Recognizing a strand and a helix on a universal stress protein

A protein surface that combines a β-strand with a neighbouring helix poses two chemical problems at once. Backbone hydrogen bonds require a partner in precise register, while side chains require a match in shape and polarity. Here the site belongs to a universal stress protein from Thermaceae, and the partner is an 87-residue minibinder. All structures and binding effects described below are predicted by computation, and none is measured.

Target sequence: MYQRILIPTDSSEPSEKAVRQGCQLARRLGASVSILYVNEPIALTPLVGSETIPHYEEWVREAKAAGEKALERAAQIAREEGVEAQTQLVEGRPVQKILEAAKGHDLIVMGSHGRGGLDRLLLGSVTTGVLHRSPVPVLVVRAV

Starting binder: HHYTWDSMEIEVSNKNISVRFTDDDLGIEILIRLNWEKAKKEIEKELKKEGAPEEEIEKEIKKEKKEILEQREKLGKIVLEVYLENQ

Predicted complex (target, then binder):
Amino acid sequence: MYQRILIPTDSSEPSEKAVRQGCQLARRLGASVSILYVNEPIALTPLVGSETIPHYEEWVREAKAAGEKALERAAQIAREEGVEAQTQLVEGRPVQKILEAAKGHDLIVMGSHGRGGLDRLLLGSVTTGVLHRSPVPVLVVRAV
Amino acid sequence: HHYTWDSMEIEVSNKNISVRFTDDDLGIEILIRLNWEKAKKEIEKELKKEGAPEEEIEKEIKKEKKEILEQREKLGKIVLEVYLENQ
């Protein structure tokens, strides 16, 4: 039975629904919850270094602060559902980092889209990428 | 509450194990999916690190696949029950 649940979040409405639904499930199962935010860094190339991007260090700090805010909001949702979740912010590509974190868990709960959801997509690119590659079960609940 | 699914579809292949539950009246779809090819490789890697012989590895892989299928159906029912309890 599932005992260690991973819930990626990007502060979007679908990801916050996934946090709530995952925590409701975790309470029923007696499972622990880990909430993960993946901060994707700005790509630097040999032609574009950090000194040529104005306010680069400020952008980095603001991105990390946004991630901490997203985790705090998700942790609050978990507390509303009676779950004390652990939170983690990591740097990297979302699909890759979620799959790396999955190794310490036995279920992933994800939203149907992320921040960039499109009307023509039923599942976001991060959710689709994890669904295709995850060695642990991925749960998606969506309205149809 | 007593509930019966409108439909349940199970896909099992060399690459994936998926279970999809759909209920048109509730307007809900529950998808539980696993890349079995990758899961199998992770299990094999762990067992090889522990020094398990190949015959034991093959037996454990077959056992895990059977357990995954059984747990998926159970998980889907629990997810729906939790969803209904929190409407």
């Amino acid at each position: 039975m599932y005992q260690r649940i991973l819930i990626p979040t990007d502060s979007s409405e679908p990801s916050e629904k996934a946090v709530r639904q995952g925590c409701q499930l975790a309470r029923r199962l007696g499972a622990s919850v880990s909430i993960l935010y993946v901060n994707e860094p700005i790509a630097l190339t040999p032609l574009v270094g950090s000194e040529t991007i104005p306010h680069y260090e400020e952008w980095v700090r603001e991105a990390k602060a946004a991630g901490e805010k997203a985790l705090e909001r998700a942790a609050q949702i978990a507390r509303e559902e009676g779950v004390e979740a652990q939170t983690q912010l990591v740097e990297g590509r979302p699909v890759q980092k979620i799959l790396e974190a999955a190794k310490g868990h036995d279920l992933i709960v994800m939203g149907s889209h992320g921040r960039g959801g499109l009307d023509r997509l039923l599942l976001g690119s991060v959710t689709t990428g994890v669904l295709h590659r995850s060695p642990v079960p991925v749960l998606v609940v969506r309205a149809v | 509450h007593h509930y019966t699914w409108d439909s349940m579809e199970i896909e099992v292949s060399n690459k994936n194990i998926s279970v999809r539950f759909t209920d048109d009246d509730l307007g809900i779809e529950i998808l539980i999916r696993l890349n079995w090819e990758k899961a199998k490789k992770e299990i094999e890697k762990e067992l090889k690190k522990e020094g398990a012989p190949e015959e034991e590895i093959e037996k454990e892989i077959k056992k895990e696949k059977k357990e995954i299928l059984e747990q998926r159906e159970k998980l889907g029912k629990i997810v729906l029950e939790v969803y209904l309890e929190n409407q």

In the starting model, the binder's third strand pairs with the target's backbone along V138 to V144. The binder's first helix meets the loop around target P135, and its second helix lies against target Y2 and the helix bearing Q24, L25 and R28. Each step mutates the incumbent, the best design so far, and is judged against it.

The first step is N35→I, at the end of the binder's third strand. The asparagine hydrogen-bonds to the backbone of target H132, touches R133 and pairs its own backbone with S134. The mutation is predicted to impair binding severely. No reliable bound arrangement emerges, perhaps because a branched, nonpolar side chain fits poorly so close to the target's polar backbone.

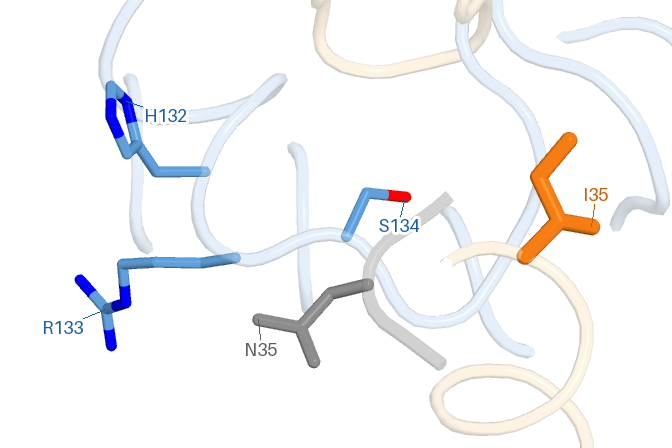
N35→I, with the variant laid onto the earlier design's pose near target H132, R133 and S134; the old side chain is gray, the new one orange and the target's residues blue. The close-ups each come from a single predicted structure, whose polar contacts are dashed; the text goes by what most predictions agree on, which may be fewer bonds.

Next, E29→Q and L31→S are made together in the same strand. E29 forms a salt bridge and a backbone hydrogen bond with target R142, while L31 rests against L131 and pairs with V140. This variant ranks far lower, and its position on the target is uncertain. Losing a charge and losing a hydrophobic contact are both plausible causes, and the step cannot separate them.

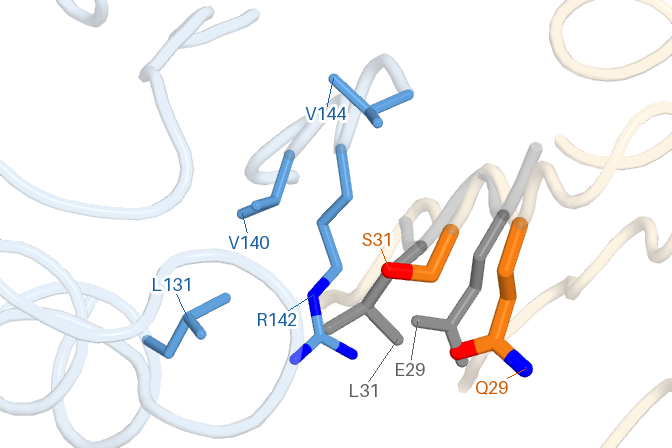
E29→Q and L31→S, with target L131, V140, R142 and V144.

In the binder's first helix, A39→I replaces a methyl group that touches target P135. The change is expected to reduce affinity. The isoleucine finds no stable contact, and binder N35 and L34 lose their contacts with target R133 to P135. The larger side chain probably holds this part of the binder away from the loop.

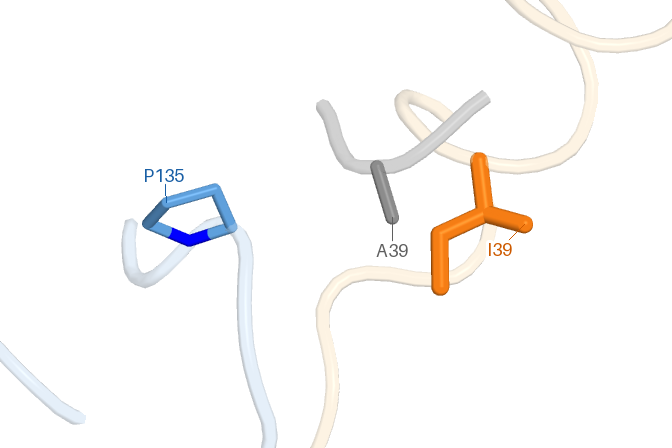
A39→I beside target P135.

G27→Y adds a ring at the start of the third strand, where glycine offers only a backbone hydrogen bond to target V144. The variant ranks lower. The tyrosine keeps that bond and adds contact with V144, and binder N86 gains a hydrogen bond to target Q24, so the contacts do not explain the result. Glycine may permit a backbone shape that tyrosine strains.

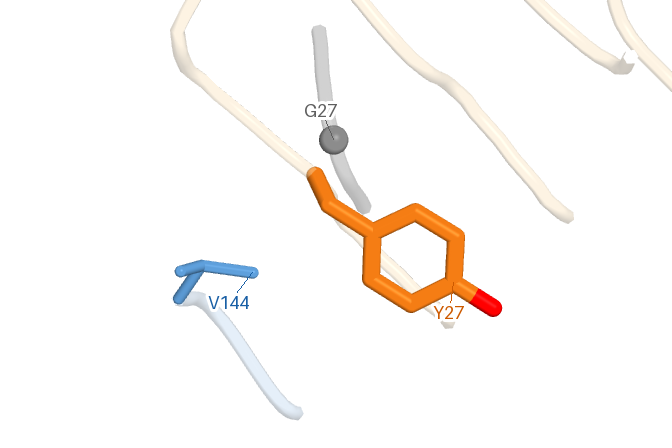
G27→Y beside target V144.

The following step, E42→R, reverses the charge of a first-helix residue that only grazes target K103 and P135. It is predicted to improve binding, and the variant becomes the incumbent. The arginine lies against P135 and hydrogen-bonds to its backbone. A long hydrogen-bond donor likely suits this loop because it can reach a carbonyl that glutamate cannot satisfy. Elsewhere, binder E29 gains contact with target R120, and binder I28 loses contact with target V141.

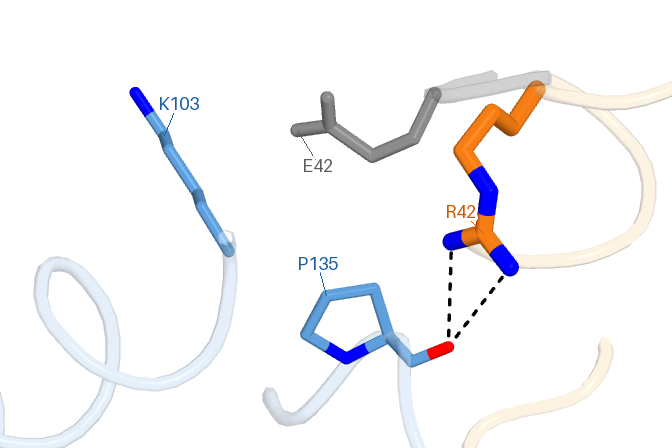
E42→R with target K103 and P135.

N35→S and V82→I then arrive together. In the incumbent, N35 hydrogen-bonds to the backbone of target H132, and V82, in the second helix, sits against target Q24, L25 and R28. The pair ranks higher, and both mutations are carried forward. S35 touches target R133 and pairs with S134, while I82 keeps the valine's partners. Binder I78 shifts from target L29 to R28, and binder N86 hydrogen-bonds to Q24. Neither mutation can be credited alone. The H132 bond is evidently dispensable, however, which suggests that isoleucine's earlier trouble at position 35 lay in its shape or nonpolar character.

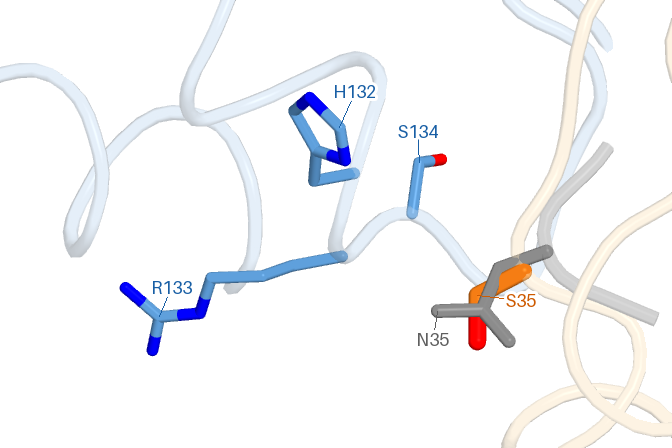
N35→S with target H132, R133 and S134.

L75→R puts a charge where the second helix meets a hydrophobic patch made of target Y2, L25 and L107. A large loss of affinity is expected, and the modelled complex no longer has a dependable arrangement. Burying a guanidinium group among these side chains would probably cost its hydration with little in return.

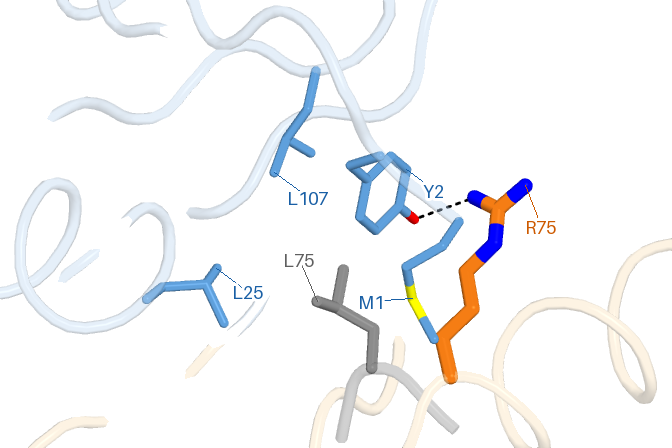
L75→R with target M1, Y2, L25 and L107.

E29→N shortens and neutralizes a strand residue that now touches target L121 and pairs with the backbone of R142. The variant ranks far below the incumbent. The asparagine merely brushes V140 to R142, and the backbone bond between binder G27 and target V144 disappears too, although new hydrogen bonds form elsewhere. Both substitutions tried here remove a negative charge near target R142, so that charge may matter, though asparagine's shorter reach and weaker preference for strands could contribute.

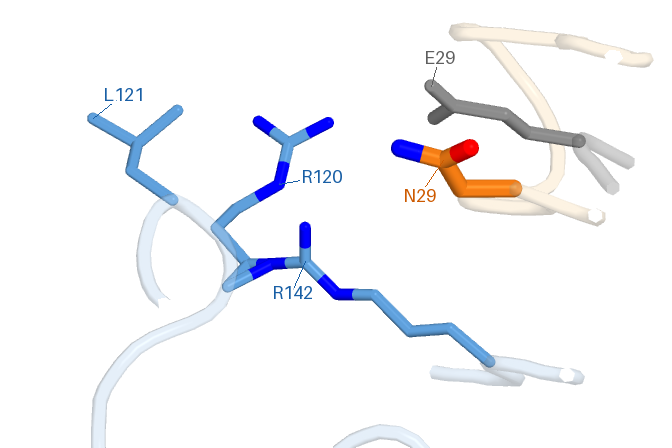
E29→N with target R120, L121 and R142.

Farther along the strand, L34→K replaces a leucine lying against target V136 and P137. This mutation is predicted to impair binding sharply. Lysine reaches the same residues, but binder S35 loses its hold on target R133 and S134, and binder K38 leaves P135. The lysine's methylene groups may mimic leucine while its charged tip unsettles the fit around the loop.

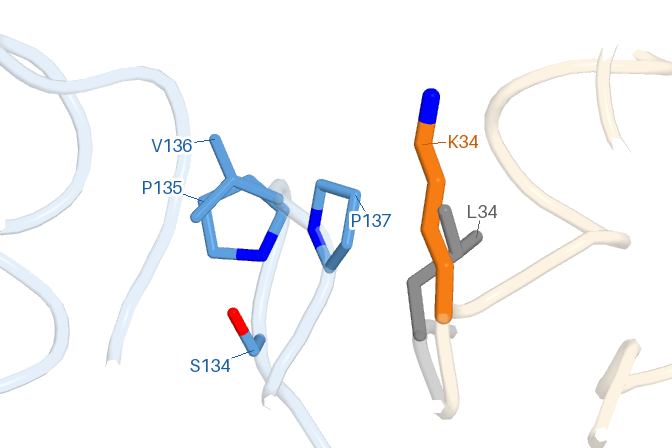
L34→K with target S134, P135, V136 and P137.

I30→D changes a mid-strand residue that covers target L139 and V141. The design ranks much lower, and no convincing complex is obtained. Aspartate is probably doubly unsuitable, since it places a charge against nonpolar side chains and favors strand geometry much less than isoleucine does.

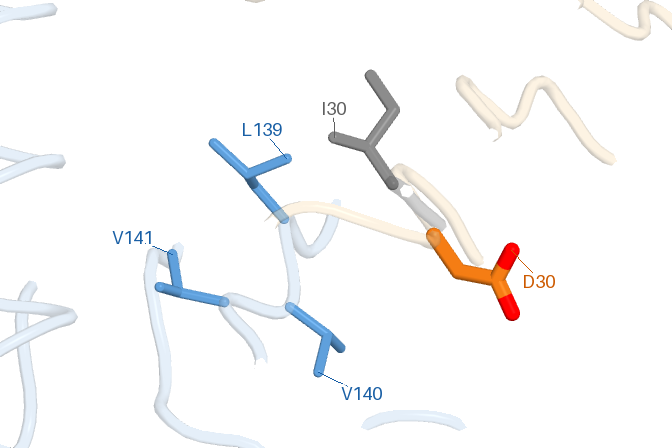
I30→D with target L139, V140 and V141.

Near the end of the second helix, Y83→L exchanges an aromatic ring in contact with target A143 for an aliphatic group. Affinity is expected to fall. Leucine touches both A143 and V141, and binder E29 gains a hydrogen bond to the backbone of target L121, so the contacts offer no clear reason. The broader ring may fill the space better.

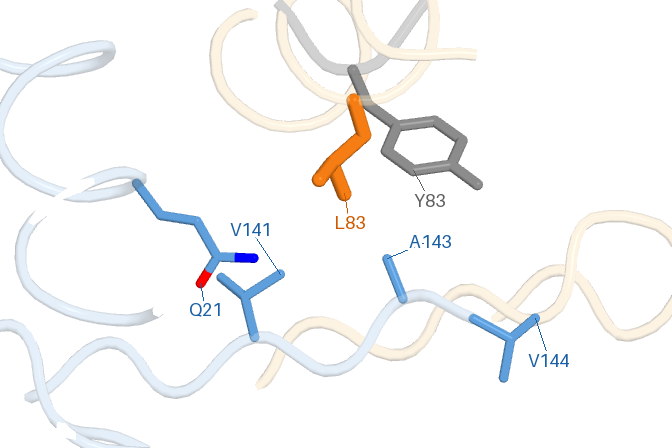
Y83→L with target Q21, V141, A143 and V144.

R33→K preserves the charge of a strand residue that leans on target L131 and pairs with the backbone of V138. It ranks lower than the incumbent. Lysine retains both interactions, leaving the cause unresolved, but positive charge alone does not seem to reproduce what arginine supplies.

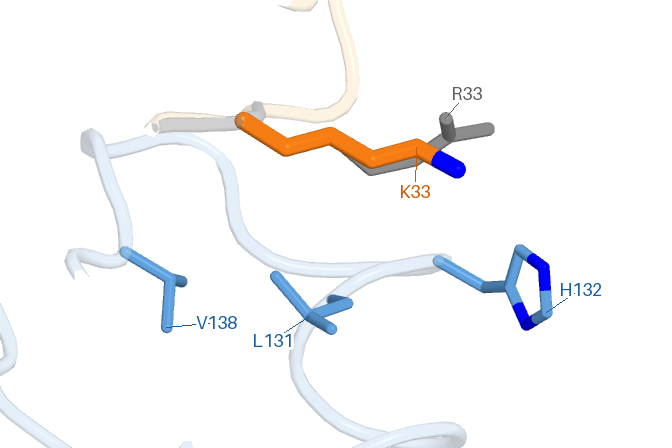
R33→K with target L131, H132 and V138.

Q71→N removes a methylene group from a second-helix residue that has only glancing contact with target Y2. The mutation is predicted to improve binding greatly, and this design becomes the incumbent. The asparagine settles against target M1, while binder I32 loses contact with target L139. A shorter amide may fit the target's amino terminus more comfortably, although so small a change in contacts hardly accounts for the size of the effect.

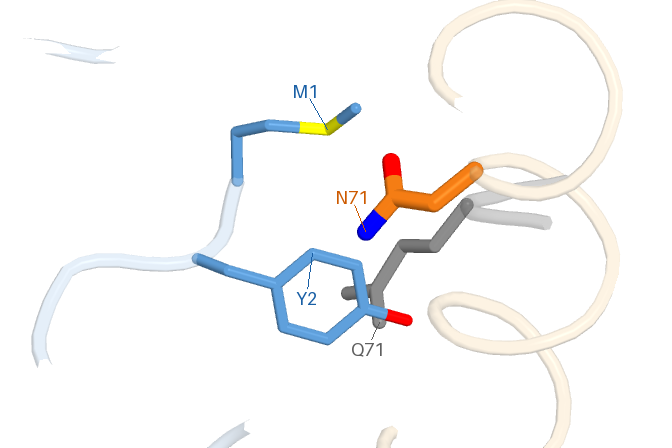
Q71→N with target M1 and Y2.

L34→K is then made in this new background, where the leucine still adjoins target V136 and P137. Once again the variant ranks far lower. Lysine keeps those neighbours and binder I32 regains target L139, but binder A39 parts from P135 and binder I28 from V141. Different contacts give way in the two backgrounds, which points to the charge in a nonpolar setting as the likely common cause.

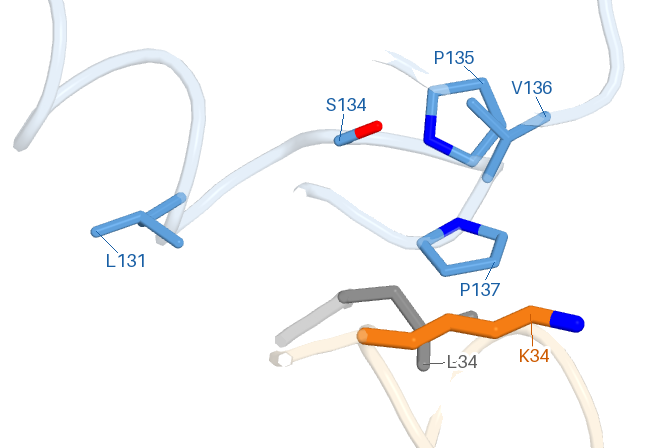
L34→K with target L131, S134, P135, V136 and P137.

Another step combines I28→Q in the strand with K38→I in the first helix. I28 contacts target V141, and K38 contacts P135. Together they are expected to reduce affinity considerably. I38 touches both R133 and P135, whereas Q28 only skims R142 and V144. Binder V79 also loses target V141, and binder L31 loses L121. Poorer cover of V141 is a reasonable explanation, but neither mutation is tested alone.

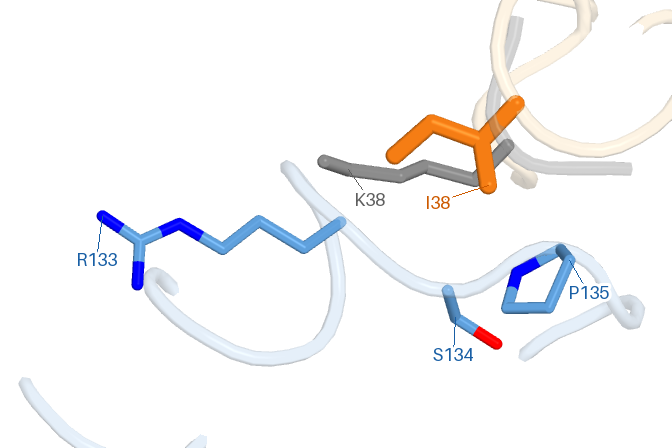
K38→I with target R133, S134 and P135.

K74→M and N86→L make the second helix more hydrophobic. K74 lies against target M1, and N86 hydrogen-bonds to target Q24. The combination is predicted to impair binding. M74 comes only loosely near target L29, and L86 near target R20 and Q21. Each seems to surrender a defined interaction without finding a nonpolar pocket, though their shares of the loss are unknown.

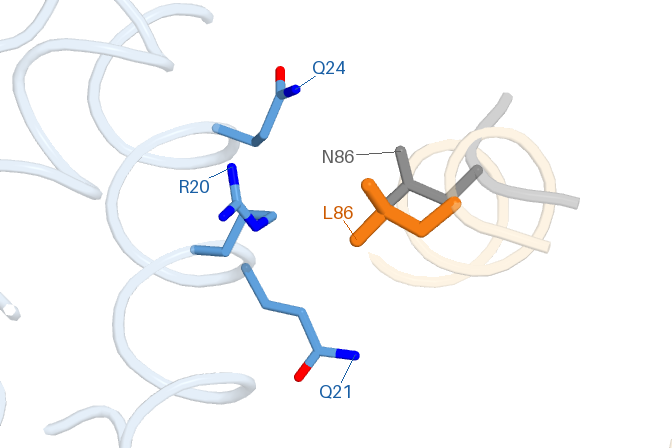
N86→L with target R20, Q21 and Q24.

The best design overall carries N35→S, E42→R, Q71→N and V82→I. It ranks far higher than the starting binder, and its interface is predicted with confidence.

Final binder: HHYTWDSMEIEVSNKNISVRFTDDDLGIEILIRLSWEKAKKRIEKELKKEGAPEEEIEKEIKKEKKEILENREKLGKIVLEIYLENQ

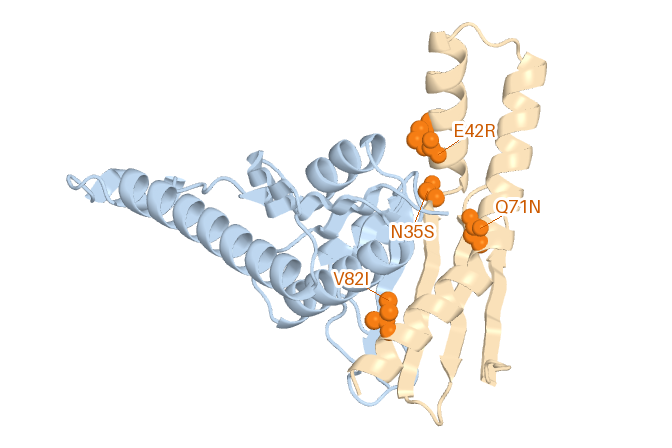
The whole final complex, with the target pale blue, the binder pale orange and the side chains that differ from the start as orange spheres.

For this target, the predictions favor a binder strand that pairs with the target's backbone from V138 to V144 and offers hydrophobic side chains to its nonpolar surface. Binder I30 and L34 have the clearest support, with I28 and L31 implicated only through combined mutations. The same strand does best with glycine at 27, glutamate at 29 near target R142, arginine at 33 and a small polar residue at 35. At the target's P135 loop, the models prefer a small side chain at binder position 39 and a long hydrogen-bond donor at 42.

Along the second helix, the favored pattern is leucine at 75 against target Y2 and L25, a branched aliphatic residue at 82, tyrosine at 83 and a short amide at 71 beside target M1. Polar K74 and N86 are worth retaining, as is E85, which forms a modelled salt bridge with target R28 but is never varied. Above all, the predictions argue against charges at binder positions 30, 34 and 75, isoleucine at 35 and asparagine in place of E29. They also give little support to adding hydrophobic bulk at the rim simply to gain contact.